The surface we are looking at belongs to sigma-24, a subunit of bacterial RNA polymerase. It is built mostly from helices, with a stretch of aliphatic side chains, a cluster of aromatic ones, and charged residues around the edges. A helical minibinder of 72 residues lies across it.

Here is the target: MDEHDAIEKCQKGELEHFSVLYEEYFQKIYNFLYYRTFHKETAEDITSKTFIKALEKIGTFEEGKGTFSAWIYRIARNTLFDHWRVSKETVDIEEVWEIGESDKVEEGLDLKEDIGKAQKYLKKLPKDQRDVVLMRVWDELSYKEIADITGKSEGACKVMFSRVINKLRKEI

And here is the starting binder: MTKRELYIGFIFIAQGLSLEEAAKALANYEYGDVDAWDKLTKEERKEYKKKALEYMREFIKKLKENPEELID

Here is the predicted structure of the unmutated complex.
Amino acid sequence: MDEHDAIEKCQKGELEHFSVLYEEYFQKIYNFLYYRTFHKETAEDITSKTFIKALEKIGTFEEGKGTFSAWIYRIARNTLFDHWRVSKETVDIEEVWEIGESDKVEEGLDLKEDIGKAQKYLKKLPKDQRDVVLMRVWDELSYKEIADITGKSEGACKVMFSRVINKLRKEI
Amino acid sequence: MTKRELYIGFIFIAQGLSLEEAAKALANYEYGDVDAWDKLTKEERKEYKKKALEYMREFIKKLKENPEELID
């Protein structure tokens, strides 16, 4: 059973077919959340909440208004933002992670300094710009998919990514 | 180094990961298993630390030399 058929059957109340959608998207959604939280139990919890919400809301999905992929990523993203709202939203400068002190990097002072400058800039990005960067770079989503997920235009997402790269070059 | 590998180095920097955290993320990503790092030997973990650092180094190098190749 393909994705389209599973969606239609779920929308008609045959919810046993939701397992097709769960199996197709579980690893993608879990990875999206794990590589934003870096905590297995948190990612598992938010993943479960995402799929519960997706099951509850599948009757509202409209294929003509976007892909199911973009729709379920939007639910995951919103569920993650809800999670961040009850914890510290931004990492304070004092919680900045550094390249490991105990590791013998071949050379390191110039590289460590450049990485630190880059990290400092990237931590101060507005949340929506960081999100676009992560979706493009880590999740390998197209700018069209990112636009559908975020509600931004495809061109705005491209400009945001280009600006981040160009500014980052200037900072190091 | 592929564009994907440069982007992996970029994400490790962007997320503020320590070298150990980056190595863990890389191992788990490459095996497709979020428990993979915990199953690795000390020597395998050391190799993933070297690999994660190389990805970050190569991203910084590309950013300095020709950032246009990172934009797409």

The binder's first helix runs through the middle of the site, where its Phe10 sits among the target's Leu122, Val133, Val137, Ile165 and Leu168. Its second helix faces the target's Tyr35 and Phe38, while its fourth and fifth reach from target Leu111 to Ile165 and Ile172. Every structure I describe is a computational prediction, and every outcome comes from scoring that modelled interface, with nothing measured. Each candidate is built on the current lead and compared with it.

We begin with I13M and K49Q, which together leave the score about where it was. In the binder's first helix, Ile13 rests against the target's Ile115, Ala118 and Gln119. Methionine gives up Ala118 but keeps the others, so a flexible hydrophobic side chain seems an adequate stand-in. Position 49 makes no lasting contact either way. We keep the starting design.

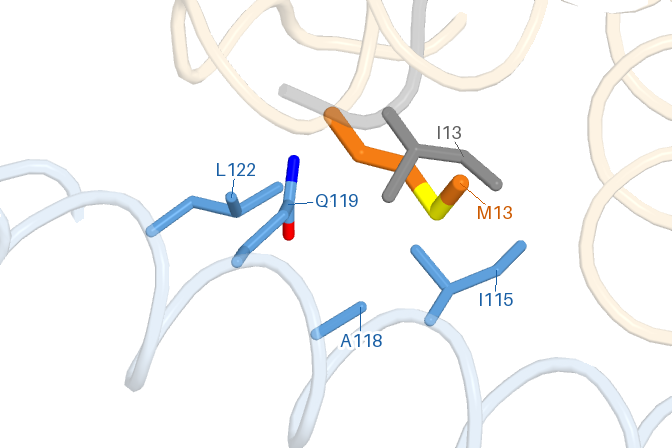
I13M beside target Ile115, Ala118, Gln119 and Leu122, with the old side chain gray, the new one orange and target residues blue, as in all the close-ups. Here and below, any dashes link polar atoms that lie close in one sampled model; the description keeps to bonds found in a majority of the models.

Next come G16S and L63Y, with no real change in predicted binding. Binder loop position 16 only grazes the target. In the fourth helix, tyrosine preserves Leu63's packing on target Leu168, Arg169 and Ile172, adds Ile165, and hydrogen bonds to the nearby backbone. Elsewhere the binder's Arg4 and Ile8 lose contact with target Trp138, which may offset those additions. Neither substitution is retained.

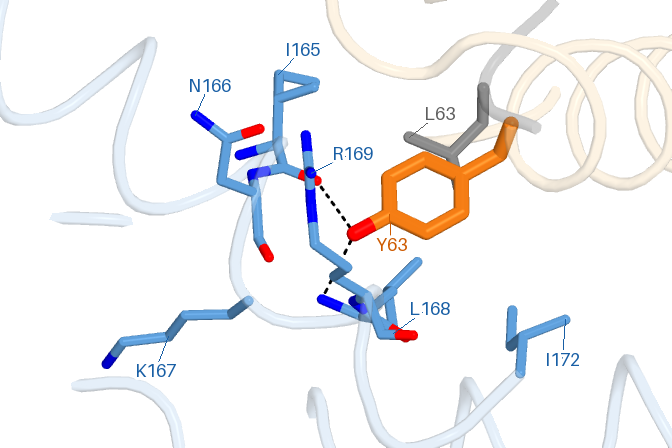
L63Y with the target stretch from Ile165 to Arg169, and Ile172.

Now take Q15S alone: a large predicted loss. The binder's Gln15 reaches from the first helix to hydrogen bond with the backbone of target Tyr35, and packs on Phe38 and Leu134. Serine is much shorter and keeps only Phe38. In this setting it finds no replacement hydrogen bond, which probably explains the cost, and the lead stands.

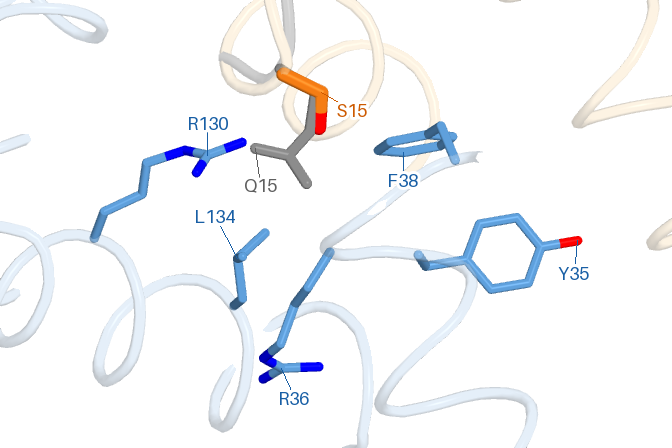
Q15S near target Tyr35, Phe38 and Leu134.

The candidate with E21Q, L53V and P67N is far inferior by the score. Binder position 21 stays clear of the target, and position 53 hardly reaches it. In the fifth helix, asparagine trades Pro67's packing on target Arg169 for a backbone hydrogen bond to it. Losing proline's rigidity, or placing a branched valine in a helix, could unsettle the binder, but we cannot separate these causes. We discard all three.

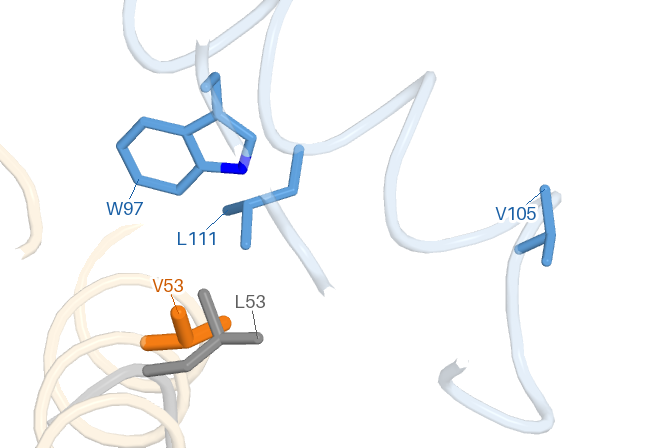
L53V with target Trp97, Val105 and Leu111.

With S18D, predicted binding is essentially unchanged. This binder loop residue just brushes target Trp97 as either serine or aspartate, so the new charge has no evident partner. The starting design remains the current lead.

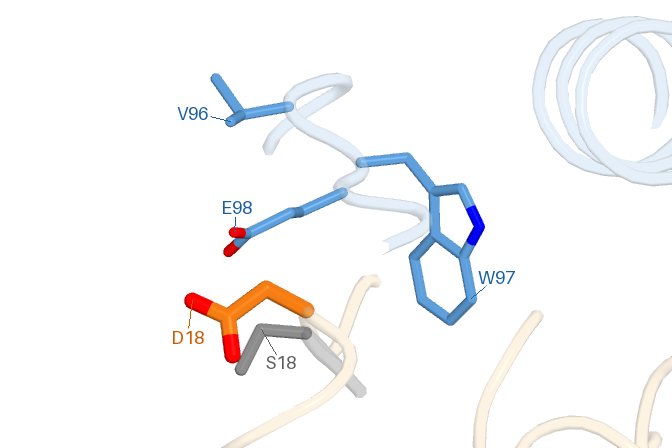
S18D next to target Val96, Trp97 and Glu98.

Combine S18D with Y31K and D72N, and we have a predicted gain. The binder's terminal Asp72 scarcely meets the target, whereas Asn72 hydrogen bonds to target Lys158 and, through its backbone, to Arg136. Asp18 remains peripheral, and position 31 has no steady partner. The new terminal bonds may help, but the whole pose also shifts, bringing binder Leu19 into a backbone hydrogen bond with target Thr90. No single substitution can claim the credit, and all three go into the new lead.

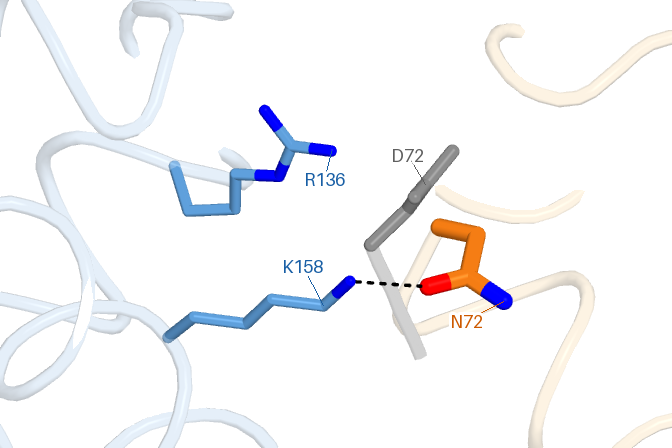
D72N with target Arg136 and Lys158.

F12N with I60H is predicted to bind much worse. In the lead, binder Phe12 lies against target Phe38, and Ile60, in the fourth helix, against Leu111, Asp114 and Ile172. The candidate has no reliable modelled pose, so I cannot give you new contacts. Making both hydrophobic positions polar plausibly removes support the interface needs, and we leave this pair behind.

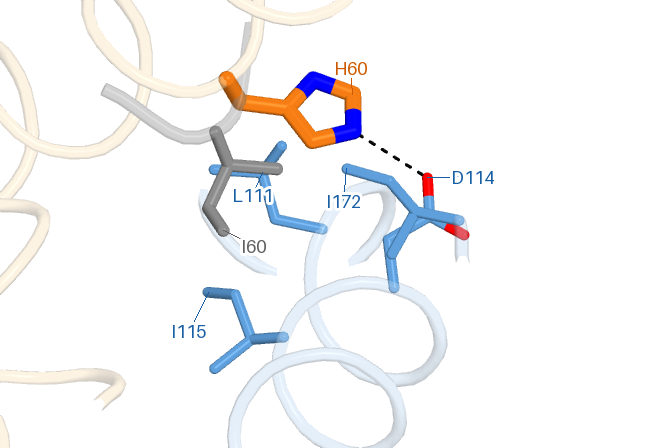
I60H with target Leu111, Asp114, Ile115 and Ile172.

The single substitution I11A is superior by the score. In the binder's first helix, Ile11 contacts the target's Phe38, Val137 and Trp138, while alanine touches only Trp138. But the pose shifts: binder Phe10 gains target Phe161, Ile13 gains Ala118, and Arg4 recovers a hydrogen bond to the Trp138 backbone, although binder Leu19 and Glu21 lose contacts. My inference is that the smaller side chain lets the helix seat more comfortably, with alanine's liking for helices perhaps contributing. Ala11 joins the current lead.

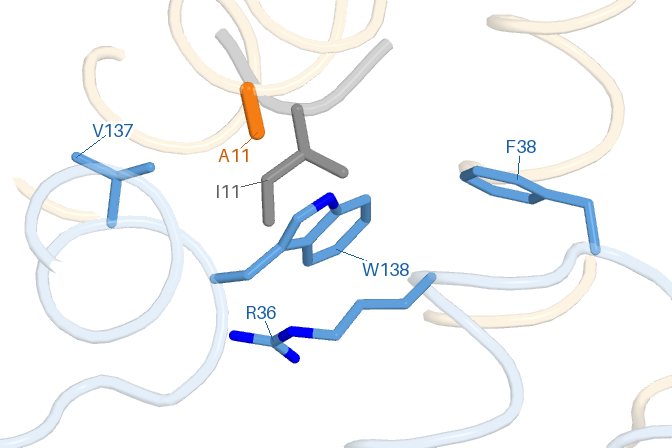
I11A near target Phe38, Val137 and Trp138.

For R4Q, L19V and I71L, the result is a predicted loss. The binder's Arg4 forms a salt bridge with target Glu140, which neutral glutamine cannot do, and its bond to the Trp138 backbone disappears too. In the fifth helix, Leu71 picks up target Phe161 but loses Ile71's contacts with Tyr143 and Lys158, and neighbouring Asn72 also releases Lys158. Binder Val19 newly touches target Val105. Either end of the binder could be responsible, and the lead is unchanged.

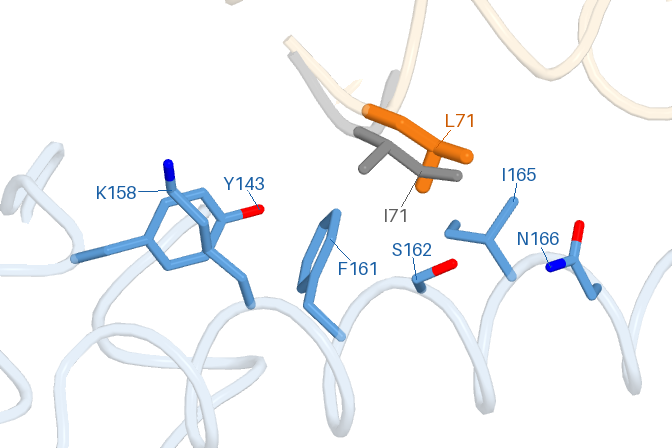
I71L among target Tyr143, Lys158, Phe161, Ser162 and Ile165.

K3M, A11L and L63M together are predicted to bind far worse. Met3 removes a binder positive charge from beside target Arg136, which ought to be harmless, and Met63 keeps all of leucine's partners. Leu11 still touches only target Trp138, while binder Phe12 loses that tryptophan and Tyr29 loses its packing on target Tyr35. Renewed crowding at position 11 would fit what we saw with isoleucine, though it is not isolated here. We keep the lead.

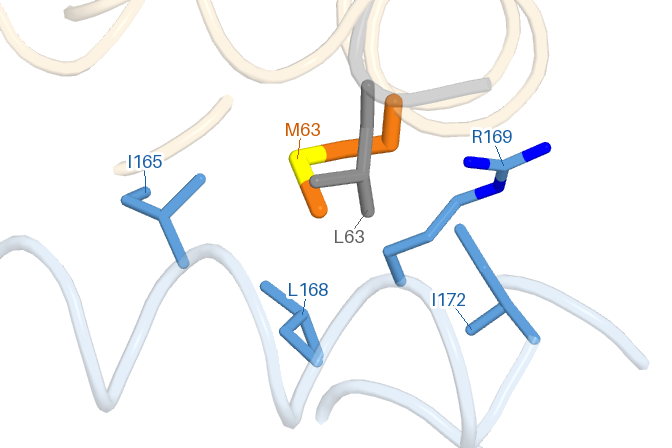
L63M against target Ile165, Leu168, Arg169 and Ile172.

Then we have I13Y, Q15V and P67N, a large predicted loss. The binder's Val15 keeps target Phe38 but loses Leu134, and its side chain cannot hydrogen bond at all. Tyr13 holds target Ile115 and Ala118 but lets go of Gln119, and Asn67 moves from Arg169 to Ile165 and Asn166. Position 15 again lacks a polar partner, a reasonable suspect, although the proline is also gone again. None of these is carried forward.

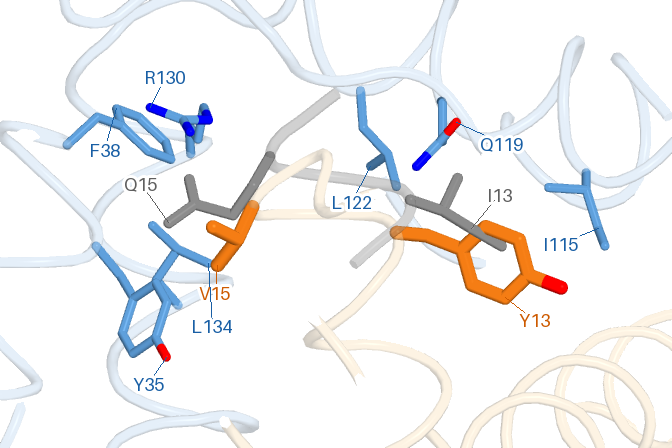
Q15V and I13Y with target Tyr35, Phe38, Ile115, Gln119 and Leu134.

Q15S paired with G32N is predicted to bind better. Serine again gives up glutamine's contacts with target Tyr35 and Leu134, but this time it hydrogen bonds to Trp138. In a binder loop where glycine made no steady contact, Asn32 packs on target Gln27 and hydrogen bonds to target Asn31. Binder Tyr29 also gains a bond to the Trp138 backbone, while Arg4 loses its bonds to the target backbone.

Why does serine fare differently now? Asn32 may pay for it, or the background, which now includes Ala11 and a shifted pose, may let it reach a new partner. We cannot tell which, and both substitutions enter the current lead.

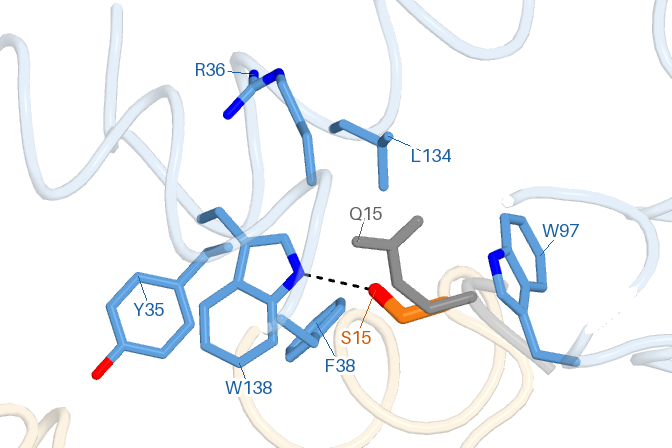
Q15S with target Tyr35, Phe38, Leu134 and Trp138.

The combination R4K, L17F and E68D is inferior by the score. The binder's Lys4 preserves the salt bridge to target Glu140, and position 68 stays off the interface. Phe17 keeps leucine's loop contacts with target Phe38 and Gln119 and adds Trp138. However, binder Tyr29 loses its packing and hydrogen bond at Trp138, and Ser15 loses Phe38. The larger ring may be displacing useful neighbours, and the candidate is set aside.

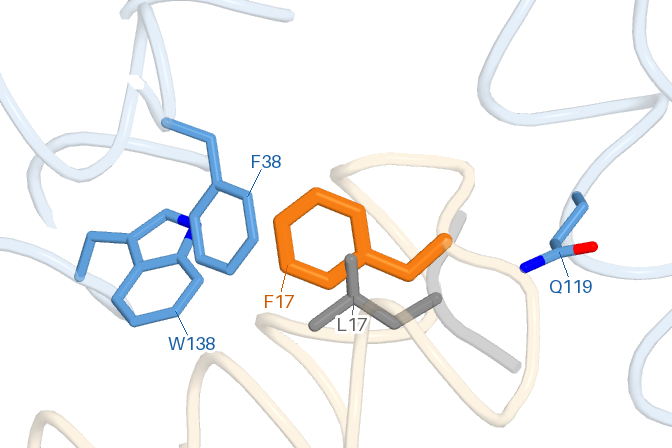
L17F with target Phe38, Gln119 and Trp138.

N28S makes no appreciable difference to the score. In the binder's second helix, Asn28 only skims the target's Tyr34 and Tyr35. Serine shows a hydrogen bond to Tyr35, but through its backbone, which any residue could supply. Asn28 stays.

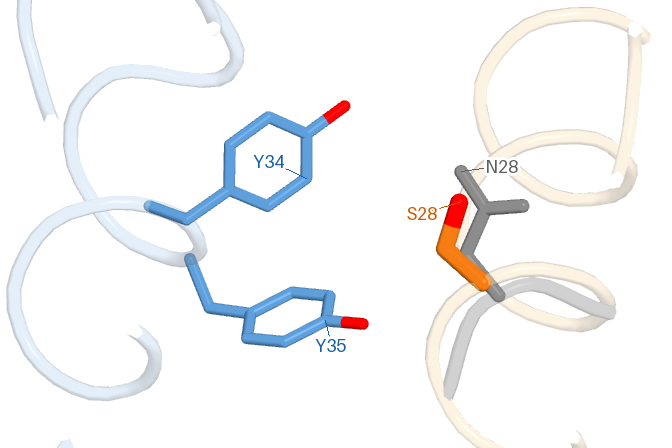
N28S beside target Tyr34 and Tyr35.

With I13G, L17E and I60V, predicted binding falls sharply. The binder's Gly13 abandons target Ile115 and Ala118, and glycine also tends to destabilize helices. Glu17 leaves Phe38 and Gln119 for a backbone bond to target Trp97, and the shorter Val60 no longer reaches Ile172. Even binder Phe10 loses some packing. The likely cause is hydrophobic contact stripped from several places at once, and the lead holds.

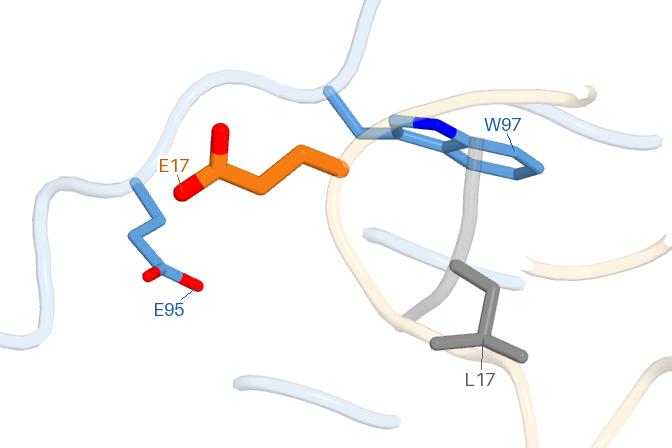
L17E near target Glu95 and Trp97, with the old binder laid onto the new pose.

N28K comes out about level by the score. The binder's lysine packs against target Tyr34 and hydrogen bonds to it, where asparagine hardly made contact, while binder Ile13 loses target Ala118. As with serine, an extra bond at this edge brings no evident benefit, so we do not adopt it.

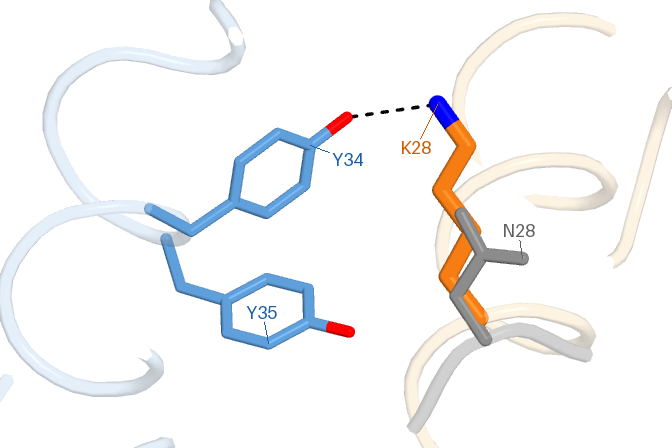
N28K beside target Tyr34 and Tyr35.

Y29K, R57V and L63F give a large predicted loss. From the second helix, binder Tyr29 spans the target's Tyr35, Trp138 and Glu140. Lysine keeps Trp138 and forms a salt bridge with Glu140, but loses Tyr35, and binder Ser15 loses its bond to Trp138. Val57 and Phe63 retain their predecessors' partners. Since tyrosine was tolerated at 63 earlier, I suspect the missing ring at 29, though that is not established. The lead is kept.

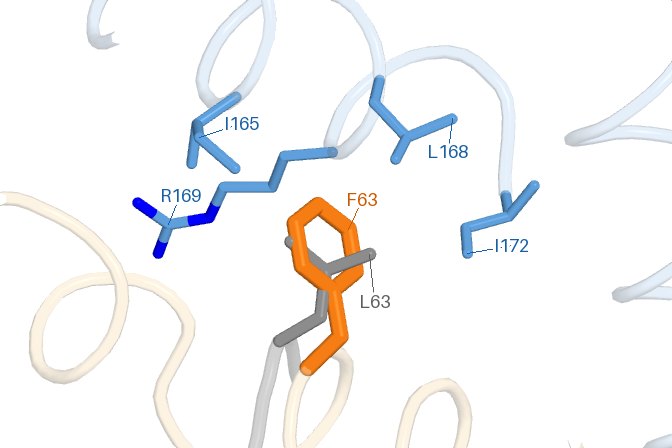
L63F against target Ile165, Leu168, Arg169 and Ile172.

The best design, then, carries I11A, Q15S, S18D, Y31K, G32N and D72N. It is far superior to the start by the score, and its interface is predicted with confidence.

Here is its sequence: MTKRELYIGFAFIASGLDLEEAAKALANYEKNDVDAWDKLTKEERKEYKKKALEYMREFIKKLKENPEELIN

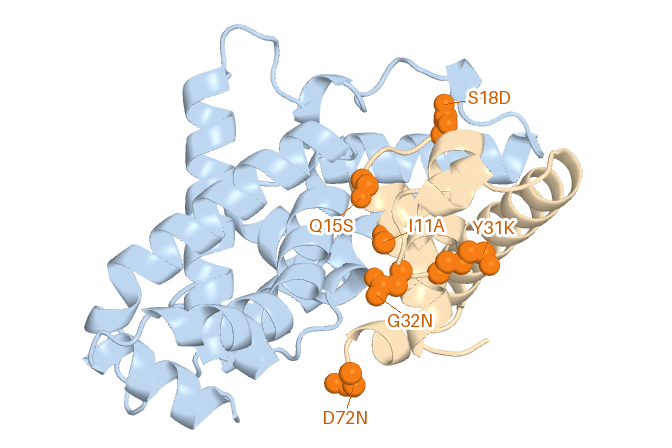
The whole final complex, with the target pale blue, the binder pale orange and side chains that differ from the start as orange spheres.

So what does this target want? The predictions favor a hydrophobic centre, with binder Phe10 among target Leu122, Val133, Val137 and Leu168, a nonpolar side chain at 13 against Ile115, and Ile60 and Leu63 covering the patch from Leu111 to Ile172. Around the target's Phe38 and Trp138, they favor a small residue at binder position 11, the clearest single improvement, alongside Phe12, Leu17 and Tyr29. Position 15 seems to need a hydrogen bond partner, whether glutamine reaching target Tyr35 or, in the later setting, serine reaching Trp138.

At the rim, the favored design has a positive residue at binder position 4 facing target Glu140, Asn32 by target Asn31, and Asn72 by target Lys158, while position 28 appears tolerant. With the caution that most losses involved several substitutions, the predictions argue against making the hydrophobic positions polar or much smaller, adding bulk at 11 or 17, and replacing Pro67 with asparagine. They favor a well-seated first helix over simply collecting more contacts.